# Substitutions in a minibinder against TrkA

The binder covers a mostly helical surface of the Trk system potassium uptake protein TrkA from Actinomycetota. Valine, leucine, isoleucine and alanine side chains form a hydrophobic patch there, accompanied by charged residues and a short polar loop. Every structure and every effect on binding described here is computed, and none is measured.

Target sequence, possibly a single domain of the protein: MPDKIINTMLGGLTHERVRHEGEIIVIGLGRFGSALATTLIELGYEVLGVDSNPEIVQNQSGNLTHVVQADTTNVRALRQIGAADAVTAVVCIGTGIEASVLTTAALADLGVKNIWAKAITEPHGHILRRVGAHNVVFPEADMGQRVAHLVTGQLLEFLALDEDFVIGELAAPDELIGVPLGNTNLRAQYKVTVVCVKPAGGQFTYADRDTVLSKSDLIVIAGHRADVERFSERD

Starting binder, 78 residues: SEDEEHVRRVVAKLVEMIPEASPADVLFIVATIAKIQGKSPEEAALELIRLLKREGRGSPRTMRNLVDAYRIFRRARQ

Folding the sequences together gives this model.
Amino acid sequence: MPDKIINTMLGGLTHERVRHEGEIIVIGLGRFGSALATTLIELGYEVLGVDSNPEIVQNQSGNLTHVVQADTTNVRALRQIGAADAVTAVVCIGTGIEASVLTTAALADLGVKNIWAKAITEPHGHILRRVGAHNVVFPEADMGQRVAHLVTGQLLEFLALDEDFVIGELAAPDELIGVPLGNTNLRAQYKVTVVCVKPAGGQFTYADRDTVLSKSDLIVIAGHRADVERFSERD
Amino acid sequence: SEDEEHVRRVVAKLVEMIPEASPADVLFIVATIAKIQGKSPEEAALELIRLLKREGRGSPRTMRNLVDAYRIFRRARQ
């Protein structure tokens, strides 16, 4: 991959993520939405939380800086709470496919430039994209894939960066202990790369070909999904 | 009126999906239109059959998918 294309992708992620002027609006303050809103506040962003249920709004007023009640399927209501000025909106409505769809469409009509929406099923996701969602996430399916890799005991963490490329965190395999990584043939034999190493009680640092793993070290590996899965399933 | 036009525009976008949609997507599209319009799903399916036939967008595949959706929703109501 050309360095210019890679840098443009990384630059876009670093320049655009959560540094826009204005508020991030989080609509639907169930478990996913409230966790998302709380995390955004911890990262230093201004967040407006929105839910149609006044009891949820009241319960969240102690946790979120700004929370309002609104029927977000109504374009006028969205405008009144300032949604047209939001640089990013995240639709986390988990019940009522129609409310999710109408809300997403209304945000698109208001010209919100970065719309994320939670989908329950693939058909729900298809509808959300058609009415204006720029990004669709499937939290339950994504967590299911992550947990599937964890319940085998081979991975401690798993993250898909795209359909074909993933990273995983795992305990250093016995066969790598005591051997400089450059001498292990990892790339030739398994098509994975050890990116980082964390000693017990220490912090992650970058790995290189001279890195020697010890028992109880954690490693981060990267590669294509099938290769990382095959490597993690060893033993 | 703005809200009424918003609803009409959303329904129109959903209808535009139907001719190329999978059977599973057709079920969800019909159910979503029905809920937006405050109608039963089987009623919405019949209205969509008539609409797409009138507009010349009712290929045999599209009509089969809508008829199947109608049948599924009718059984679920019973």

Binder helix 1 runs from target Val75 past Leu102 to Arg130, while helix 2 lies against target Glu98, Val101, Pro123 and Ile127. Each step modifies the reference, meaning the best design so far, and is compared with it.

## Step 1: p.His6Phe/p.Glu16Asp

Predicted affinity falls with p.His6Phe/p.Glu16Asp, and the starting design remains the reference. In helix 1, His6 rests against target Val75, Ala105 and Ala106 and hydrogen-bonds to Asp109 and the Leu102 backbone. Binder Glu16 forms a salt bridge with target Arg130. Phenylalanine cannot make histidine's hydrogen bonds and aspartate has less reach, but the variant cannot be placed reliably, and neither substitution is isolated.

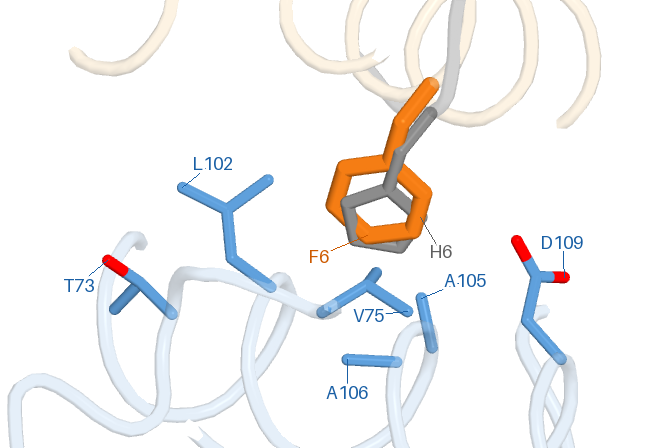
The p.His6Phe site, with the old side chain gray, the new one orange, and target residues including Val75, Leu102 and Asp109 blue. Dashes in these pictures mark polar contacts in a single prediction; the discussion ignores those that don't recur across predictions.

## Step 2: p.Thr32Phe

The substitution p.Thr32Phe is predicted to be strongly deleterious and is dropped. Thr32, in binder helix 2, sits against target Val101. No dependable binding geometry emerges for the variant, so it is only an inference that a phenyl ring is too bulky here.

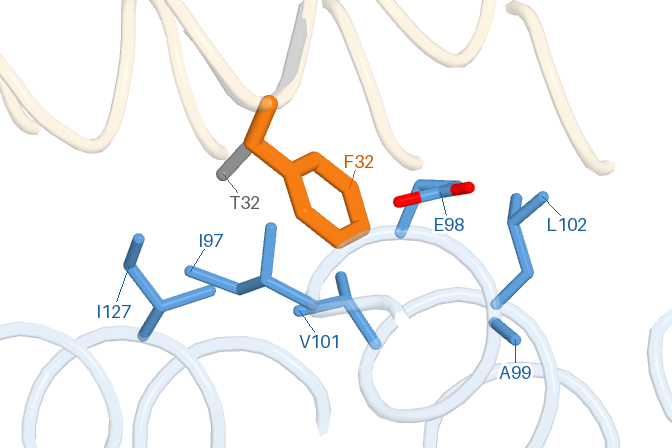
The p.Thr32Phe variant laid onto the earlier design's pose, near target Ile97, Glu98, Val101 and Leu102.

## Step 3: p.Asp3Gln

With p.Asp3Gln the modelled interaction gets much stronger, and the variant becomes the reference. Near the start of helix 1, Asp3 hydrogen-bonds to target Asn74 and the Val75 backbone, whereas Gln3 bonds to the backbone of both Thr73 and Val75. The longer, neutral amide can donate as well as accept hydrogen bonds, which probably suits this stretch of main chain. The gain comes even though binder His6 loses its bond to target Asp109.

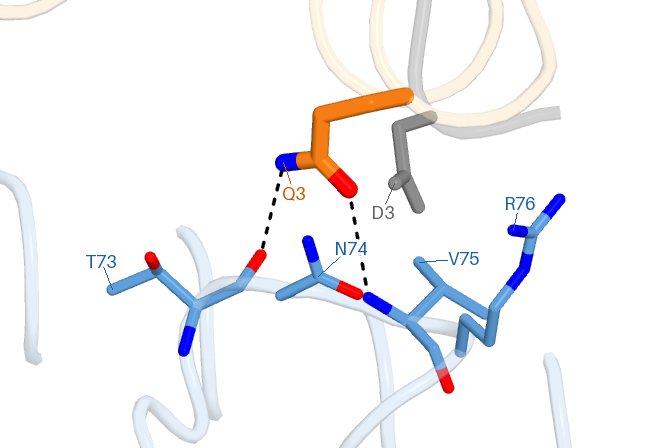
The p.Asp3Gln site beside target Thr73, Asn74, Val75 and Arg76.

## Step 4: p.His6Tyr

The p.His6Tyr variant comes out behind in the prediction and is not kept. Like histidine, tyrosine contacts target Ala105 and Ala106 and bonds to the Leu102 backbone. It trades packing against Val75 for Leu102 and adds a bond to the Ala106 backbone, while binder Glu2 gains a salt bridge to target Arg76. These contacts do not explain the decline, though the larger ring may fit less comfortably.

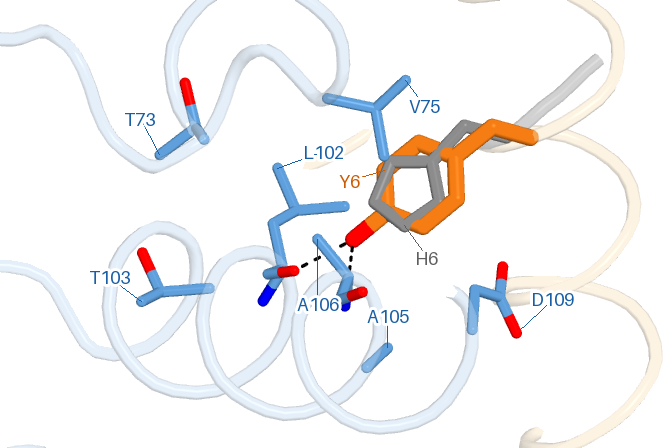
The p.His6Tyr site among target Val75, Leu102, Ala105 and Ala106.

## Step 5: p.Val10Ser/p.Met17Arg

Predicted affinity falls sharply with p.Val10Ser/p.Met17Arg, so the reference stands. Along helix 1, Val10 covers target Leu102, and binder Met17 lies across target His126, Ile127 and Arg130. The variant's placement is uncertain. Serine removes hydrophobic surface and arginine would bring a positive charge near target Arg130; either or both could be responsible.

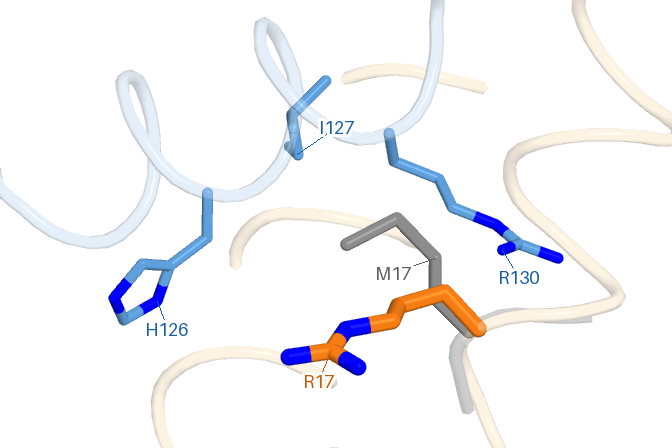
The p.Met17Arg site with target His126, Ile127 and Arg130.

## Step 6: p.Ile29Thr

The substitution p.Ile29Thr is predicted to be neutral, and the reference keeps isoleucine. Ile29 in helix 2 leans on target Ile127, which the smaller threonine only grazes. Binder Asp25 also loses its packing against target Pro123. Close hydrophobic contact from position 29 apparently contributes little.

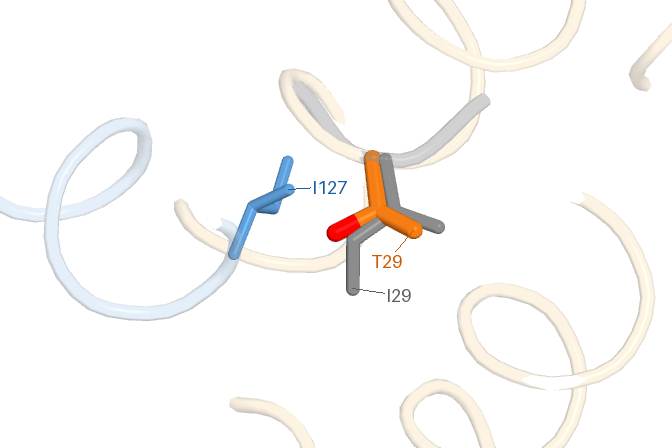
The p.Ile29Thr site opposite target Ile127.

## Step 7: p.Phe28Ile/p.Ile36Leu

The helix 2 pair p.Phe28Ile/p.Ile36Leu is computed to be unfavorable and is set aside. Phe28 reaches target Ile97, Pro123, His124 and Ile127 in the reference, while Ile28 retains only Pro123. Binder Leu36 keeps isoleucine's contacts with target Glu98 and Leu102, and binder Lys35 gains a salt bridge to Glu98. Altered side-chain branching at either position might spoil the fit, but the two effects cannot be separated.

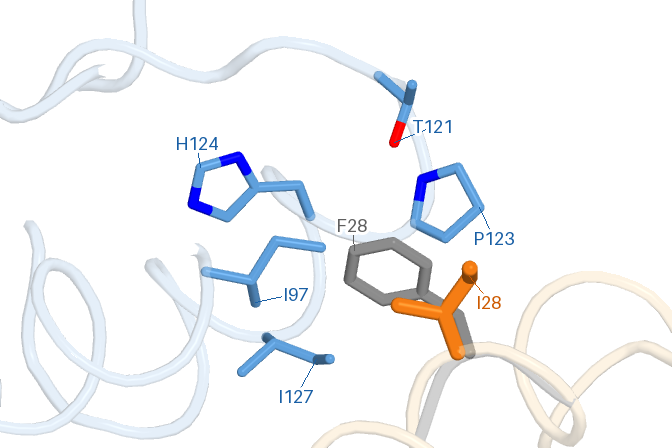
The p.Phe28Ile site with target Ile97, Pro123, His124 and Ile127.

## Step 8: p.Val7Lys/p.Glu16Asp

Predicted affinity rises with p.Val7Lys/p.Glu16Asp, and both helix 1 substitutions enter the reference. Position 7 only brushes target Leu102, as either valine or lysine. Asp16 gives up the salt bridge to target Arg130, and binder Ile36 loses contact with target Glu98. The contacts offer no explanation for the gain, and neither substitution can be credited alone. Since Asp16 is tolerated here, Phe6 becomes the likelier cause of the decline in step 1.

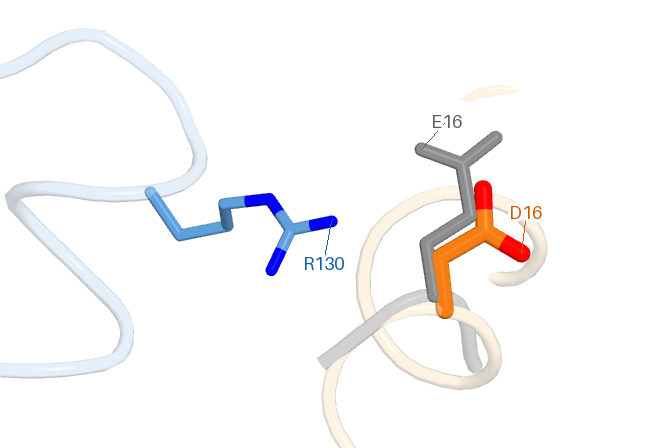
The p.Glu16Asp site next to target Arg130.

## Step 9: p.His6Tyr/p.Val10Ala

The modelled interaction gets much weaker with p.His6Tyr/p.Val10Ala, and neither is retained. Tyr6 again exchanges packing against target Val75 for Leu102, while binder Ala10 scarcely reaches the Leu102 side chain that valine covers. Binder Glu2 picks up target Val75, and binder Phe28 loses target Thr121. The drop exceeds that for tyrosine alone, suggesting that Val10 matters, although the reference has changed since step 4.

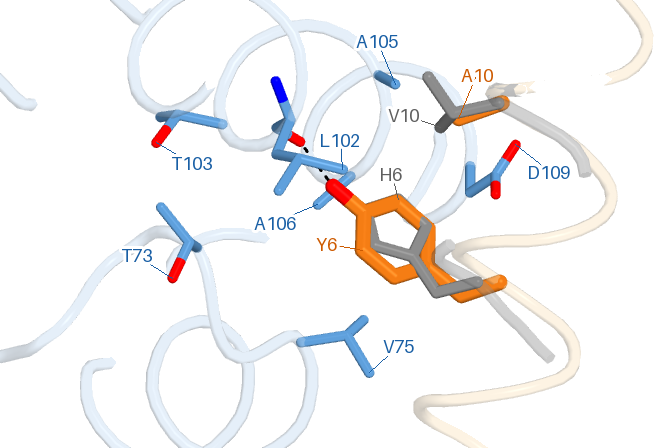
The p.His6Tyr/p.Val10Ala sites with target Val75, Leu102, Ala105 and Ala106.

## Step 10: p.Asp25Thr/p.Lys35Ser

Together, p.Asp25Thr/p.Lys35Ser are predicted to be deleterious, leaving the reference unchanged. Asp25 in helix 2 nestles against target Pro123 and His126 and hydrogen-bonds to the histidine, whereas threonine hardly meets either. Binder Ser35 keeps lysine's contact with target Glu98 and adds a hydrogen bond. Binder Ile36 regains Glu98, and binder Phe28 loses target Thr121. The lost bond to His126 is a plausible cause, but it is not tested alone.

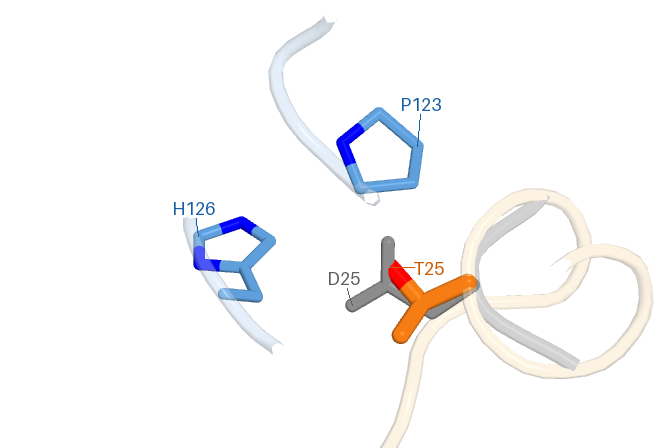
The p.Asp25Thr site beside target Pro123 and His126.

## Step 11: p.Leu14Trp

The p.Leu14Trp variant comes out far behind in the prediction and is discarded. Leu14 in helix 1 meets target Ile127 within the hydrophobic patch. The prediction settles on no trustworthy arrangement with tryptophan, perhaps because the large indole cannot fit between the helices of binder and target.

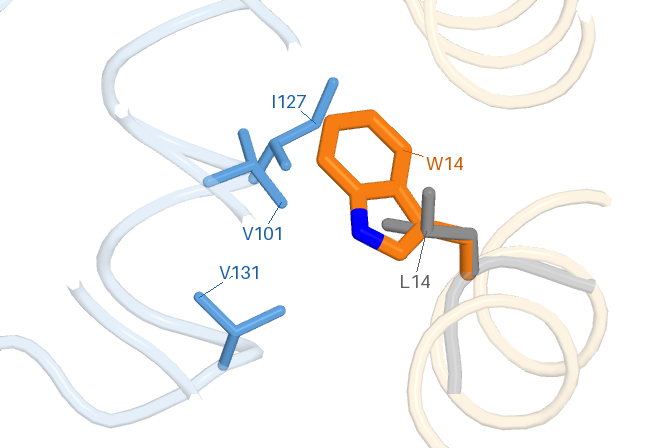
The p.Leu14Trp variant laid onto the earlier design's pose, near target Val101, Ile127 and Val131.

## Step 12: p.Phe28Ala

The substitution p.Phe28Ala is computed to be favorable and is carried into the reference. Before the change, the ring contacts target Thr121 and Pro123; alanine only skims Pro123 and Ile127. Less contact does not itself explain a gain, but a bulky residue here may hinder the seating of helix 2. On that reading, the decline in step 7 is unlikely to come simply from losing the ring.

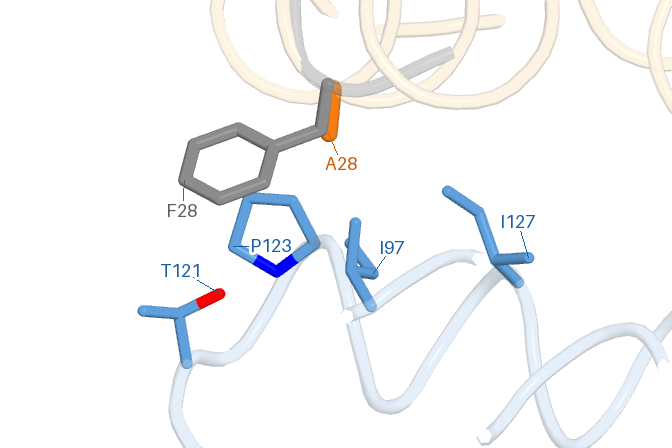
The p.Phe28Ala site with target Ile97, Thr121, Pro123 and Ile127.

## Step 13: p.Thr32Phe

On the current reference, p.Thr32Phe makes the modelled interaction weaker, so threonine stays. Thr32 contacts target Glu98 and Val101, while phenylalanine contacts Ile97 and Val101. The penalty is milder than in step 2, possibly because binder Ala28, one helical turn away, leaves more room, though other positions differ too. Both comparisons favor the smaller residue.

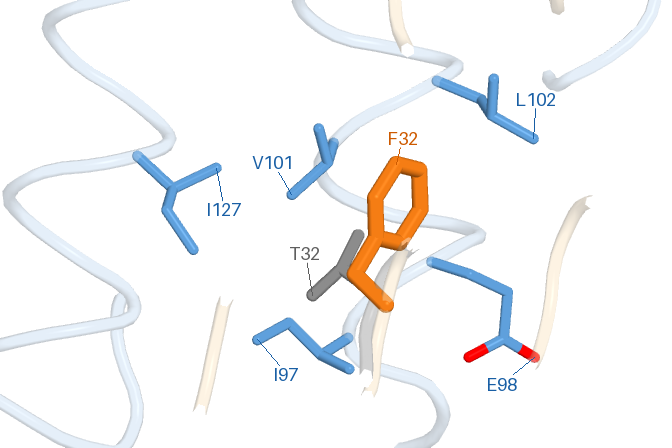
The p.Thr32Phe site among target Ile97, Glu98, Val101 and Leu102.

## Step 14: p.Glu2Gly

Predicted affinity is essentially unchanged by p.Glu2Gly, which is not adopted. Glu2, at the tip of helix 1, forms a salt bridge with target Arg79. Glycine makes no lasting contact, and binder Gln3 loses its bond to the target Val75 backbone. The salt bridge seems to be worth little, as is common for charge pairs exposed to water.

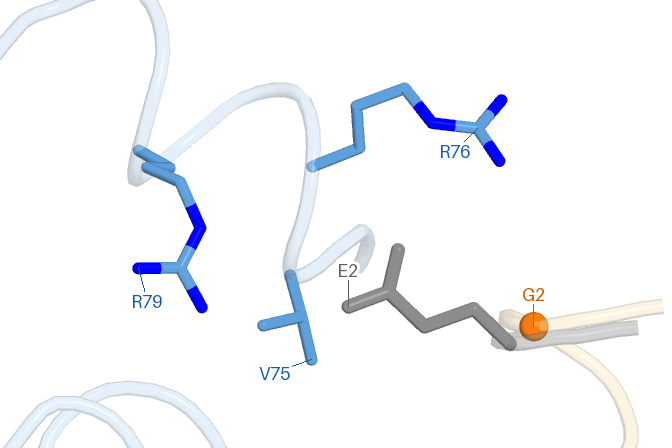
The p.Glu2Gly site near target Val75, Arg76 and Arg79.

## Step 15: p.Glu2Asp

The p.Glu2Asp variant comes out level in the prediction, and Glu2 remains. The shorter acid pairs with target Arg76 instead of Arg79. Binder Gln3 gains contact with target Asn74 but loses its Val75 backbone bond, and binder Met17 loses target His126. Taken with the glycine result, this suggests a permissive position.

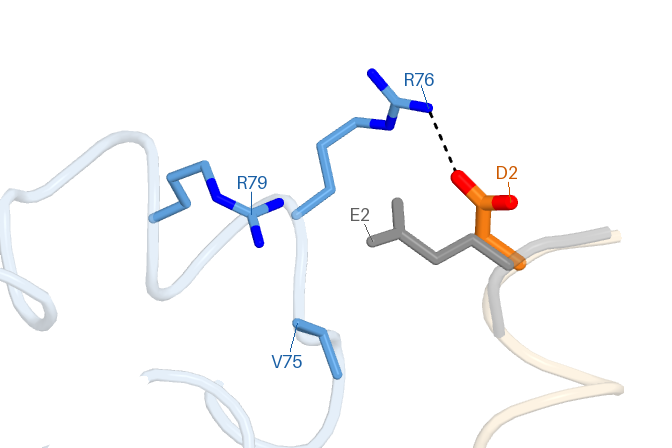
The p.Glu2Asp site near target Val75, Arg76 and Arg79.

## Step 16: p.Ile29Phe

The substitution p.Ile29Phe is predicted to be deleterious and is not kept. Both side chains contact target Ile127, but with the ring present, binder Ala28 meets target Pro123 and binder Thr32 loses target Val101. The extra bulk may shift helix 2, which would fit the tolerance of the smaller threonine in step 6.

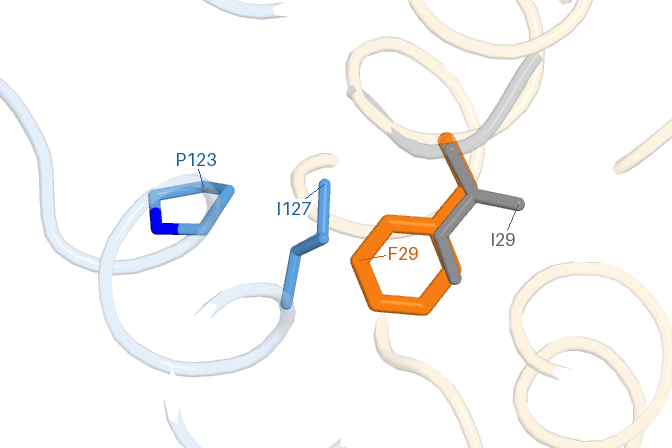
The p.Ile29Phe site beside target Pro123 and Ile127.

## Final design: p.Asp3Gln/p.Val7Lys/p.Glu16Asp/p.Phe28Ala

The best design of the series is the reference set in step 12. It comes out far ahead of the start in the prediction, and its interface is modelled with confidence.

Final sequence: SEQEEHKRRVVAKLVDMIPEASPADVLAIVATIAKIQGKSPEEAALELIRLLKREGRGSPRTMRNLVDAYRIFRRARQ

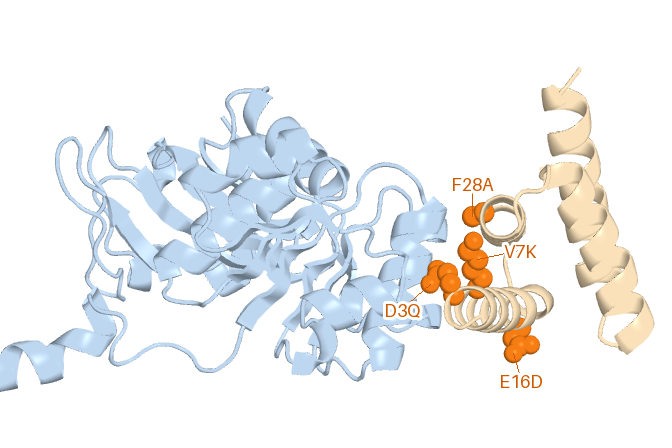
The whole final complex, with the target pale blue, the binder pale orange and the side chains that differ from the start as orange spheres.

## What the predictions favor on this surface

On binder helix 1, the predictions favor glutamine at position 3, bonding to the backbone of target Thr73 and Val75, and histidine at position 6 beside target Ala105 and Ala106. Medium-sized hydrophobic residues follow: Val10 against target Leu102, then Leu14 and Met17 against target Ile127. On helix 2, they favor a small residue at 28, a compact one at 32 against target Val101, and Asp25 bonded to target His126.

The support for binder Val10, Met17 and Asp25 comes only from paired substitutions, and Lys7 and Asp16 are likewise favored only as a pair. Binder Arg9, Lys13, Lys35 and Ile36 contact target Asp109, Arg130, Glu98 and Leu102, respectively, but none is varied alone. Position 2 is tolerant, and position 29 accepts isoleucine or threonine.

The predictions disfavor larger aromatic residues at binder positions 6, 14, 29 and 32, and probably also the loss of hydrophobic side chains at 10 and 17. On this surface, a side chain's fit appears to matter more than how many target residues it touches.